# Substitutions in a minibinder against a STAS domain protein

Our target was a STAS domain-containing protein from Thermomonosporaceae, or possibly a single domain of it. The site was a mostly helical surface, with a nonpolar patch bordered by charged side chains.

The target sequence: MGSVTPLILEPLAGRPGLKVAGEINVSNRTAWTGTLEQLARSEPEIHLEMSGLRMVDAGGAAAVAVTAQRLTPRGRVVLHDPPPALCRILDLLWPEAAGIEVTGR

We began with this 89-residue minibinder: MERIIDRLSRVREFLEIVGHYDVASAVAEVLRHVRGMGYEEIKEKARELIKEVEKKIEEEKDPWMKVLLEAVRQTLEFVIEDAEEEMNN

Predicted structure:
């Protein structure tokens, strides 16, 4: 009976994307990846405001990278204030990451 | 040579983050000796590491972790390409 921290995804005002808060983990992976996939179908540039995101597992990070790959070369994912752990995973595996921009760090 | 070391270091760190300590240790062992290896030996060690990663990919049930492990495998393929490039100069 472990603690489950919720994932909160809210549409941003004024641009395509999400305000992301809480934790991304295996229990909410489907909601996370499904939401990103839906945005990528309709938007060339996706903004993720992540200042309230406290934890992301490696699988959650992979969803960001996959989404960015699907949008490149004409689109991108913009990460606003991402957790350092997310940035590190992306830097380790995709150091020449086309389609990912990081701001606020 | 420094690019090869950088790629191996990144792979080792990622594998530790995700808990594949056995493969991470194998990468660390290569790293400890890589400066004294010829490029043909580096290629052979990288191929061995790729086989270890491929086993982890086959065992993995989470499709997103498979994506990450495939990125690791591709990074090790870049080690082979870098070594081949050095051998051709």
């Amino acid at each position: 009976m472990g603690s489950v921290t919720p994932l909160i995804l809210e549409p941003l005002a004024g641009r395509p994307g999400l305000k992301v808060a809480g934790e991304i983990n295996v229990s909410n992976r489907t909601a996370w990846t499904g939401t990103l996939e839906q945005l990528a179908r309709s938007e060339p540039e996706i903004h993720l405001e992540m200042s309230g995101l406290r934890m992301v597992d490696a699988g959650g990070a992979a969803a960001v990278a996959v989404t960015a790959q699907r949008l490149t070369p004409r689109g991108r994912v913009v990460l606003h204030d991402p957790p350092p752990a997310l940035c590190r995973i992306l830097d380790l595996l995709w150091p020449e990451a086309a389609g990912i921009e990081v701001t606020g760090r | 040579m420094e690019r090869i070391i950088d790629r191996l270091s990144r792979v080792r760190e990622f594998l530790e983050i995700v808990g594949h300590y056995d493969v991470a240790s194998a990468v660390a062992e290569v790293l400890r000796h890589v400066r004294g290896m010829g490029y043909e030996e580096i290629k052979e060690k990288a191929r061995e590491l790729i086989k270890e990663v491929e086993k982890k990919i086959e065992e993995e049930k989470d499709p997103w972790m498979k994506v990450l492990l495939e990125a690791v495998r591709q990074t090790l393929e870049f080690v082979i390409e870098d070594a081949e490039e050095e051998m051709n100069n």

Every structure and outcome here was predicted in silico, with binding judged from a model's assessment of the interface and never measured.

At the start, the binder leaned on two helices. From helix 1, Arg10, Glu13 and Phe14 met the target between Arg88 and Pro95. From helix 4, Trp64 spread across the target's Arg29, Thr33, Gly59, Ala62, Ala63 and Val66, while the binder's Val67, Leu68 and Ala71 continued over the nonpolar patch. In a binder loop, Asp62 formed a salt bridge with target Arg29.

Each mutant was made from, and compared with, the best design so far, which I'll call the incumbent.

## M65L

Let's begin on binder helix 4, where Met65, which only grazed target Ala58, became leucine. The mutant scored about level with the incumbent and was not kept. Leucine grazed the same alanine, so one marginal nonpolar contact had apparently replaced another.

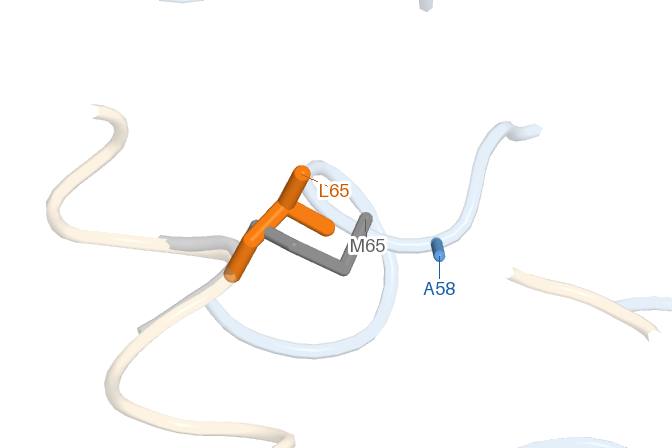
M65L beside target Ala58, with the old side chain in gray, the new one in orange and target residues in blue. Each close-up shows one of several predicted models, with close polar atoms joined by dashes; the text counts only contacts that most of the models share.

## F14Y+I17V

Two substitutions came together on binder helix 1. Phe14, which rested against target Leu93, became tyrosine, and Ile17, which brushed target Leu92, became valine. The pair was predicted to be severely damaging, and the model could no longer place the binder reliably. Burying a hydroxyl against nonpolar surface may have been costly, or shortening the isoleucine may have loosened the packing; we could not separate the two.

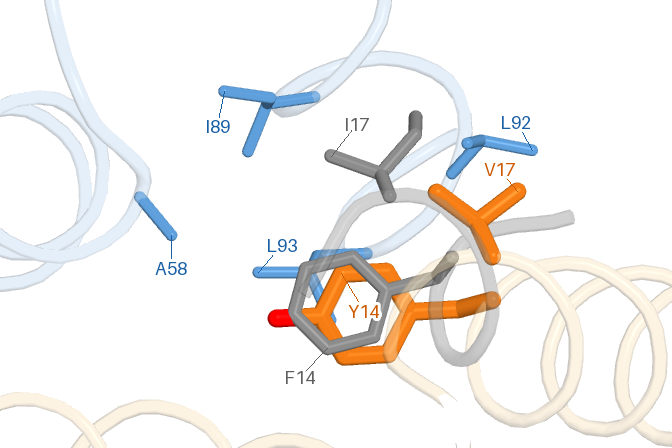
F14Y+I17V with target Ala58, Ile89, Leu92 and Leu93.

## M65I

Binder Met65, with its light touch on target Ala58, next became isoleucine. This was predicted to be tolerated, without real gain, and the incumbent stayed. The branched side chain sat more fully against Ala58, but that extra packing seemed to count for little.

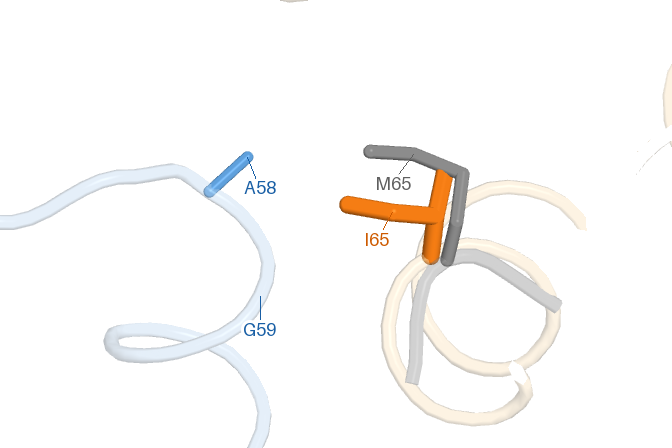
M65I with target Ala58 and Gly59.

## D6E

Asp6, on binder helix 1, had no lasting contact with the target. Glutamate kept its charge and added a methylene. The mutant was predicted to bind more weakly. Glu6 found no steady partner on the target either, but binder Arg10 lost its hydrogen bond to the backbone of target Asp91. Perhaps the longer acid, one helical turn away, drew the arginine out of position.

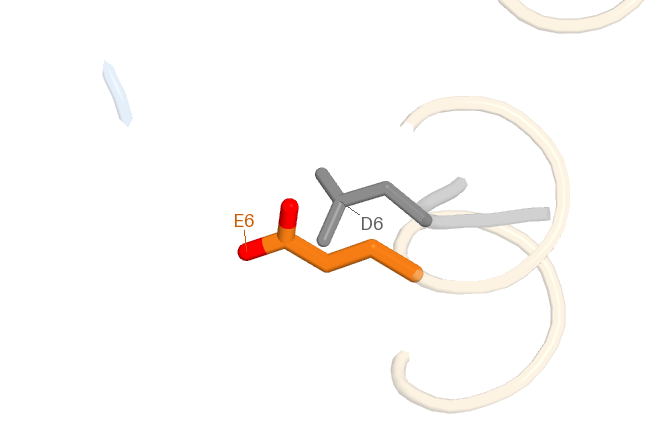
D6E, with no target residue near enough to be drawn.

## R10K

What about binder Arg10 itself? Besides bonding to the backbone of target Asp91, it lay against target Leu92 and Pro95. With lysine there, the design was far less likely to bind, by the model, and no trustworthy complex emerged. Positive charge alone was evidently insufficient; arginine's broad, flat end may have offered packing and hydrogen bonding that lysine could not reproduce.

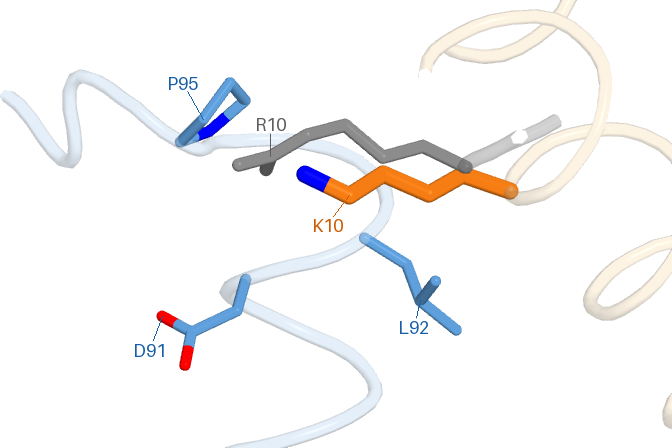
R10K with target Asp91, Leu92 and Pro95.

## V18A+A71V

Here one binder side chain shrank and another grew. Val18 on helix 1, just reaching target Ala58, became alanine, while Ala71 on helix 4, nestled against target Leu93 and Trp94, became valine. The mutant scored below the incumbent. Ala18 had no stable target contact, and Val71 kept the same partners as before. Either the lost touch or the added bulk could have been responsible.

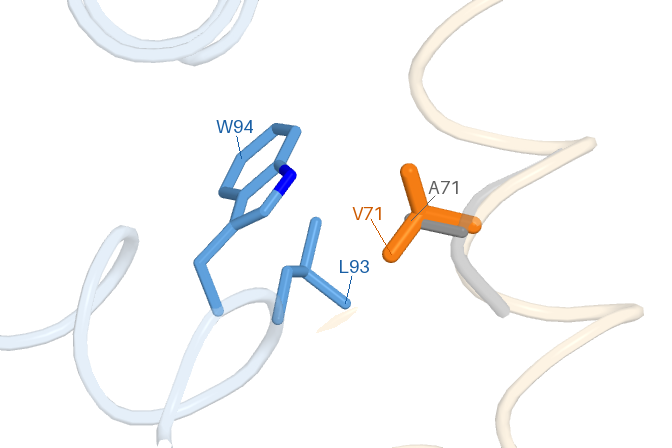
The A71V substitution with target Leu93 and Trp94.

## R10Q

Glutamine, neutral and shorter, then replaced binder Arg10 at its contact with target Asp91, Leu92 and Pro95. Predicted binding was much weaker, and the binder's placement became uncertain. An amide can donate hydrogen bonds, but it apparently could not stand in for arginine's fit in this design.

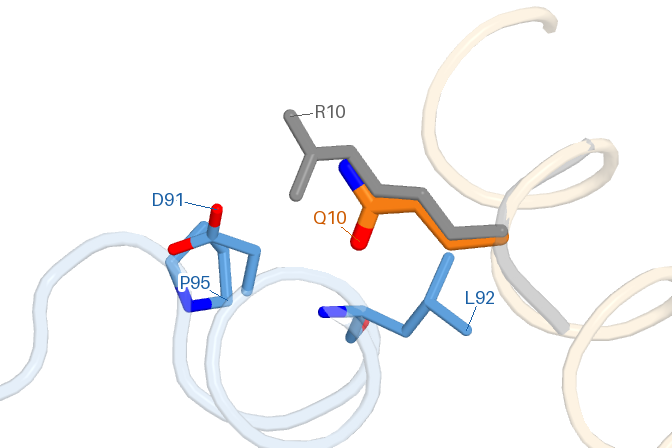
R10Q laid onto the earlier design's pose, with target Asp91, Leu92 and Pro95.

## L68F

Leu68, on binder helix 4, sat amid the target's Ala58, Ala62, Leu93 and Trp94. It became phenylalanine, a larger hydrophobic residue. This mutant scored far below the incumbent, with no dependable bound arrangement. Most likely the rigid ring needed more room than the patch allowed.

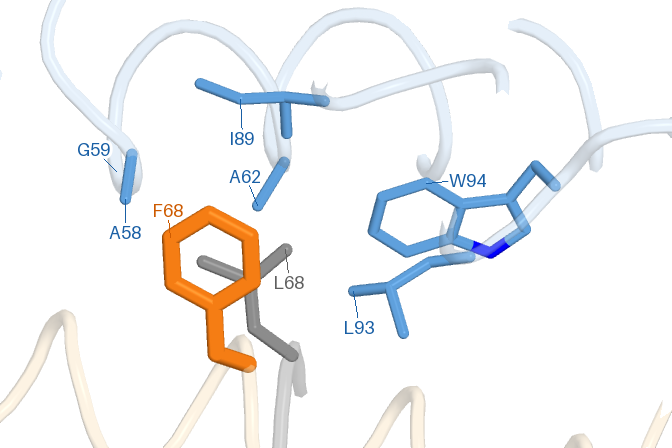
L68F among target Ala58, Gly59, Ala62, Ile89, Leu93 and Trp94.

## R32K+T75I

On binder helix 2, Arg32, which had no steady hold on the target, became lysine. On helix 4, Thr75, which skimmed target Leu93, became isoleucine. Together they were predicted to be advantageous, and both were carried forward in a new incumbent.

Lys32 still did not engage the target, whereas Ile75 now pressed against Leu93. Exchanging a hydroxyl for hydrocarbon beside a leucine was a plausible source of the gain, although neither substitution was tested alone.

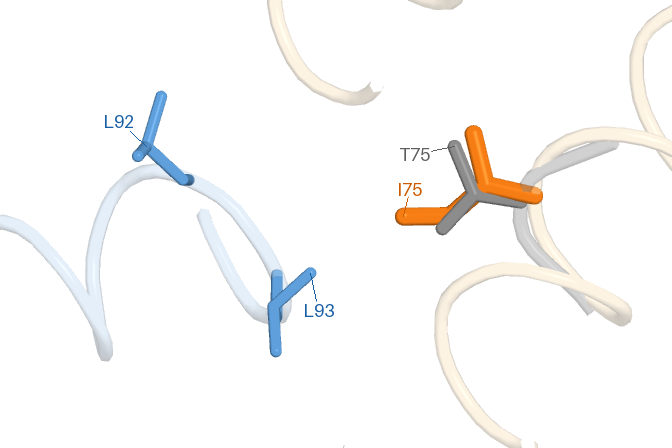
The T75I substitution with target Leu92 and Leu93.

## E13M

Glu13, on binder helix 1, formed a salt bridge with target Arg88 and lay along target Leu92. Methionine in its place was predicted to be highly damaging. It kept the leucine contact but could not make the salt bridge. Elsewhere, binder Ile17 settled against target Arg88, and binder Ala71 lost its packing with target Leu93. The charge pair probably supplied something that nonpolar contact could not replace.

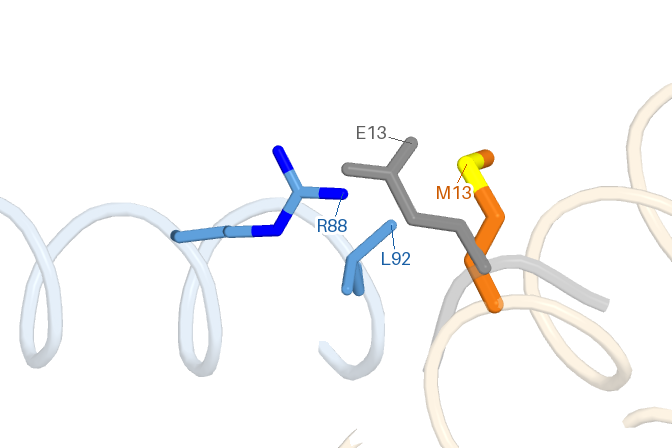
E13M with target Arg88 and Leu92.

## I17D

One turn along, binder Ile17, in faint contact with target Leu92, became aspartate. By the model, this mutant was much less likely to bind, and it had no reliable docking position. Even with target Arg88 nearby, a short charged side chain may have paid too much to shed its water beside a leucine.

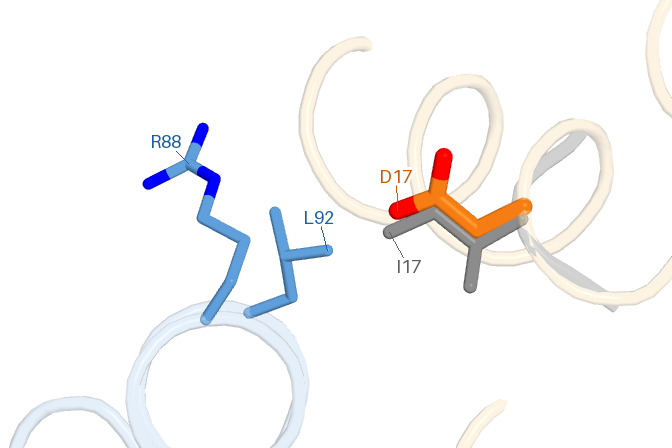
I17D laid onto the earlier design's pose, with target Arg88 and Leu92.

## I17Y

The same binder isoleucine, at the fringe of target Leu92, was then exchanged for tyrosine. The result scored far below the incumbent, and the complex was too uncertain for us to read its contacts. A large ring with a polar tip may have fitted poorly where a compact aliphatic residue had sat. Notice that a light contact did not mean a position was free to vary.

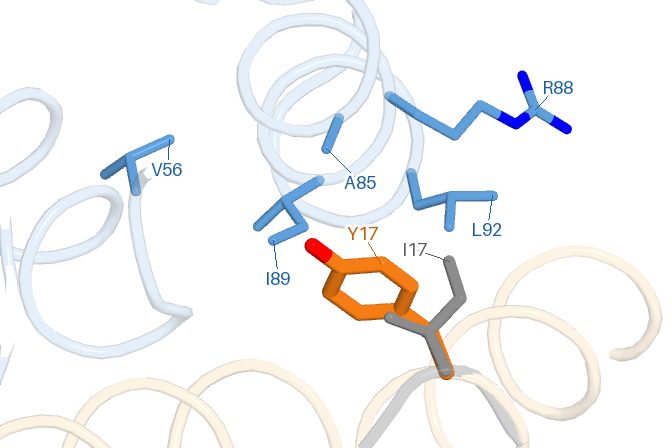
I17Y laid onto the earlier design's pose, with target Val56, Ala85, Arg88, Ile89 and Leu92.

## L68M

Back on helix 4, flexible methionine replaced binder Leu68 among target Ala58, Ala62, Leu93 and Trp94. The model predicted weaker binding. Met68 kept those partners except Trp94, and binder Trp64 came away from target Gly59. The longer side chain may have been awkward to accommodate, disturbing how the helix sat.

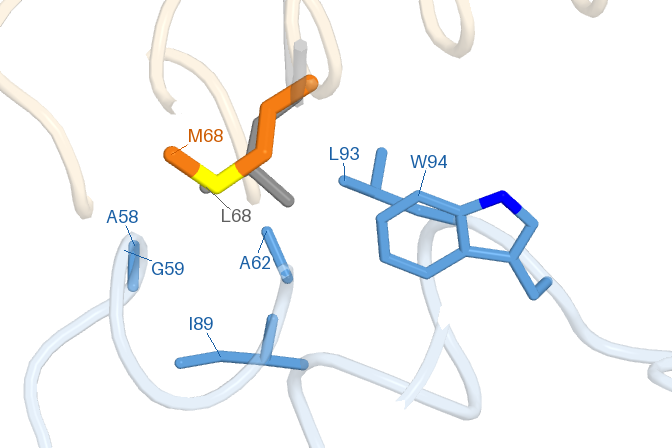
L68M among target Ala58, Gly59, Ala62, Ile89, Leu93 and Trp94.

## F78R

Farther along binder helix 4, Phe78 made no consistent contact with the target, and it became arginine. The mutant scored above the incumbent and took its place, so Arg78 joined Lys32 and Ile75. The arginine made no consistent target contact either, and the contacts did not explain the gain.

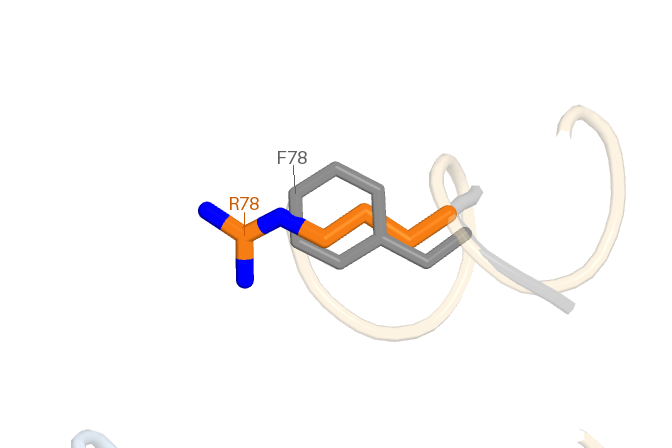
F78R, with no target residue within drawing range.

## V67S

By this stage, Val67 on binder helix 4 touched target Ala62 and Val66 only lightly. Its substitution by small, polar serine was predicted to be very damaging, leaving no convincing bound structure. Valine may have sheltered the edge of the nonpolar patch from water, a job poorly suited to a hydroxyl.

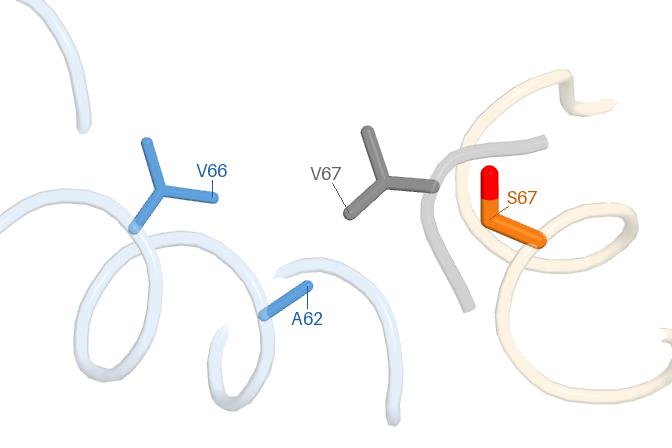
V67S with target Ala62 and Val66.

## V18Y

On binder helix 1, Val18, with its glancing contact to target Ala58, became tyrosine. The mutant was predicted to bind far more weakly. Yet the ring did lie against target Ala58 and Ile89, so added contact was no guide to the outcome. Possibly the bulk strained the fit, or the hydroxyl lacked a partner.

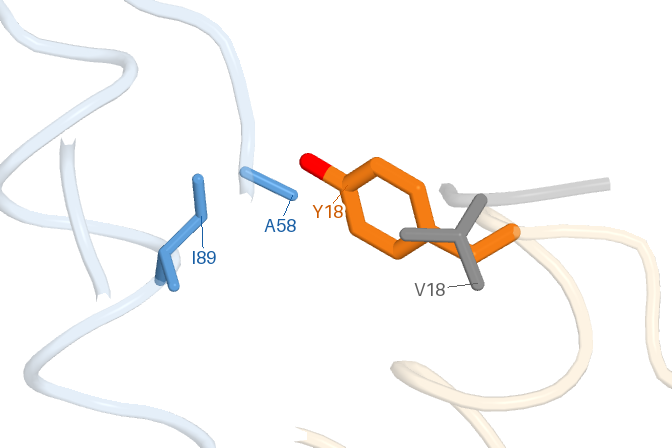
V18Y with target Ala58 and Ile89.

## L68A

Binder Leu68, still seated against target Ala58, Ala62, Leu93 and Trp94, was now changed to alanine. This design was predicted to bind far more tightly, and it became the incumbent.

Ala68 only brushed those same residues, but look at what happened around it. The binder's Phe14 and Met65 both gained packing against target Ala58. Binder Asp62 also came close to target Asp57, a like-charge pairing that would ordinarily be unfavorable. My reading is that leucine had acted as a spacer, and that a small, helix-friendly residue let its neighbors settle closer. That would also fit the losses with methionine and phenylalanine.

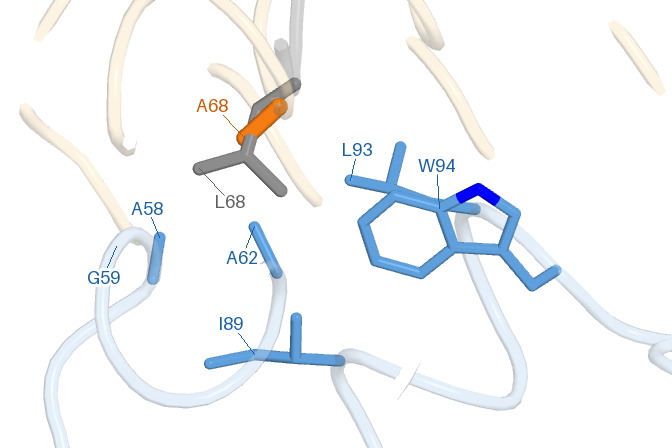
L68A among target Ala58, Gly59, Ala62, Ile89, Leu93 and Trp94.

## F14K

Phe14, on binder helix 1, now spanned target Ala58 and Leu93. Lysine there left the design far less likely to bind, according to the model, which could not position it with confidence. The substitution presumably cost twice, removing an aromatic surface and putting a charge into nonpolar surroundings.

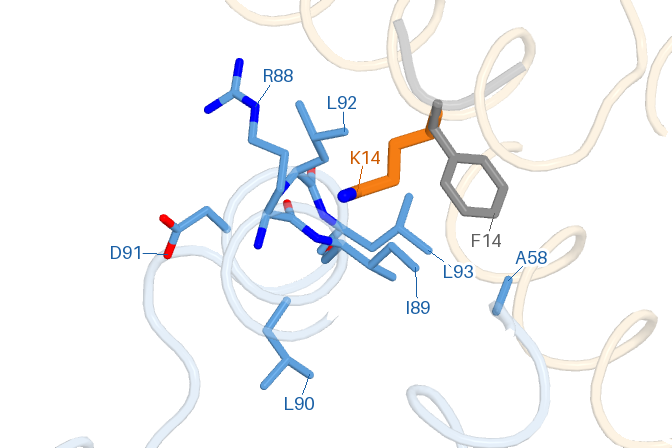
F14K laid onto the earlier design's pose, with target Ala58 and Arg88 through Leu93.

## R10H

In this incumbent, binder Arg10 still rested on target Leu92 and Pro95, though its hydrogen bond to target Asp91 was gone. Histidine in its place was predicted to be tolerated, scoring about the same, and the incumbent kept arginine.

His10 held on to Leu92 but not Pro95, while binder Met65 gained contact with target Gly59. A flat imidazole may have mimicked some of arginine's packing. Lysine and glutamine had been tried in the starting design, however, so the different background could also have mattered.

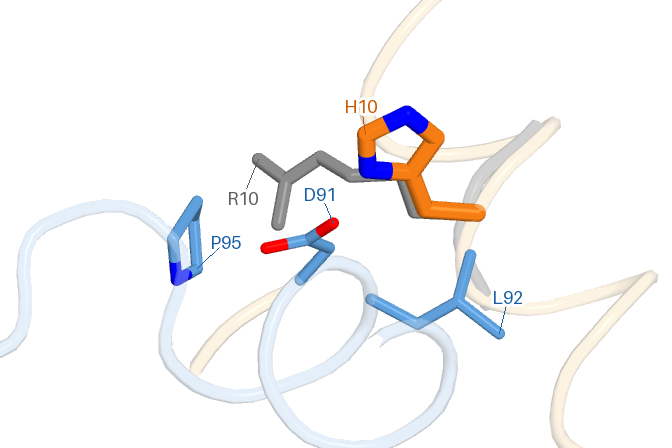
R10H with target Asp91, Leu92 and Pro95.

## R32K+L68A+T75I+F78R

The best design overall carried R32K+L68A+T75I+F78R. It scored far above the starting design, and its interface was predicted with confidence.

Its sequence was: MERIIDRLSRVREFLEIVGHYDVASAVAEVLKHVRGMGYEEIKEKARELIKEVEKKIEEEKDPWMKVALEAVRQILERVIEDAEEEMNN

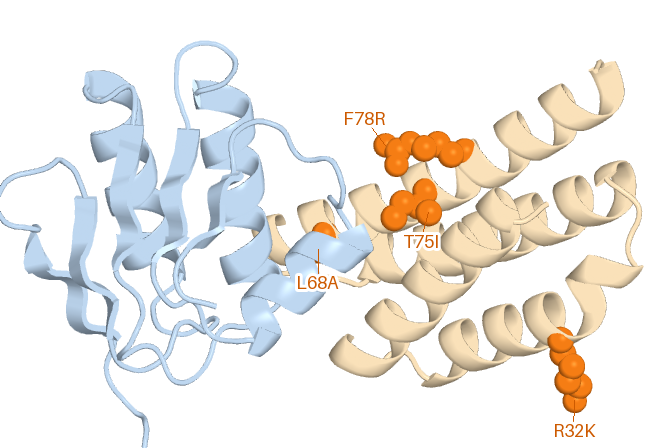
The whole final complex, with the target pale blue, the binder pale orange and the side chains of R32K+L68A+T75I+F78R as orange spheres.

So what did this target want from a binder? The predictions favored a close-fitting nonpolar face with salt bridges at its edges. On binder helix 1, that meant an aromatic Phe14 against target Ala58 and Leu93, an acidic Glu13 paired with target Arg88, and arginine at position 10 over target Leu92, with histidine tolerated in the final background.

On binder helix 4, they favored a small alanine at 68, surrounded by nonpolar residues: methionine or a similar side chain at 65, valine at 67, alanine at 71 and isoleucine at 75, although the last two positions were only changed in paired substitutions. Binder Trp64 supplied broad packing, and binder Asp62 paired with target Arg29, but neither was varied. Binder Arg78 was favored for reasons the contacts did not reveal.

The predictions argued against added bulk at binder positions 18 and 68, aspartate or tyrosine at 17, lysine at 14, serine at 67, lysine or glutamine at 10, a longer acid at 6, and loss of the acid at 13. Above all, they favored keeping the patch covered with nonpolar side chains while leaving room at position 68 for its neighbors to reach the target.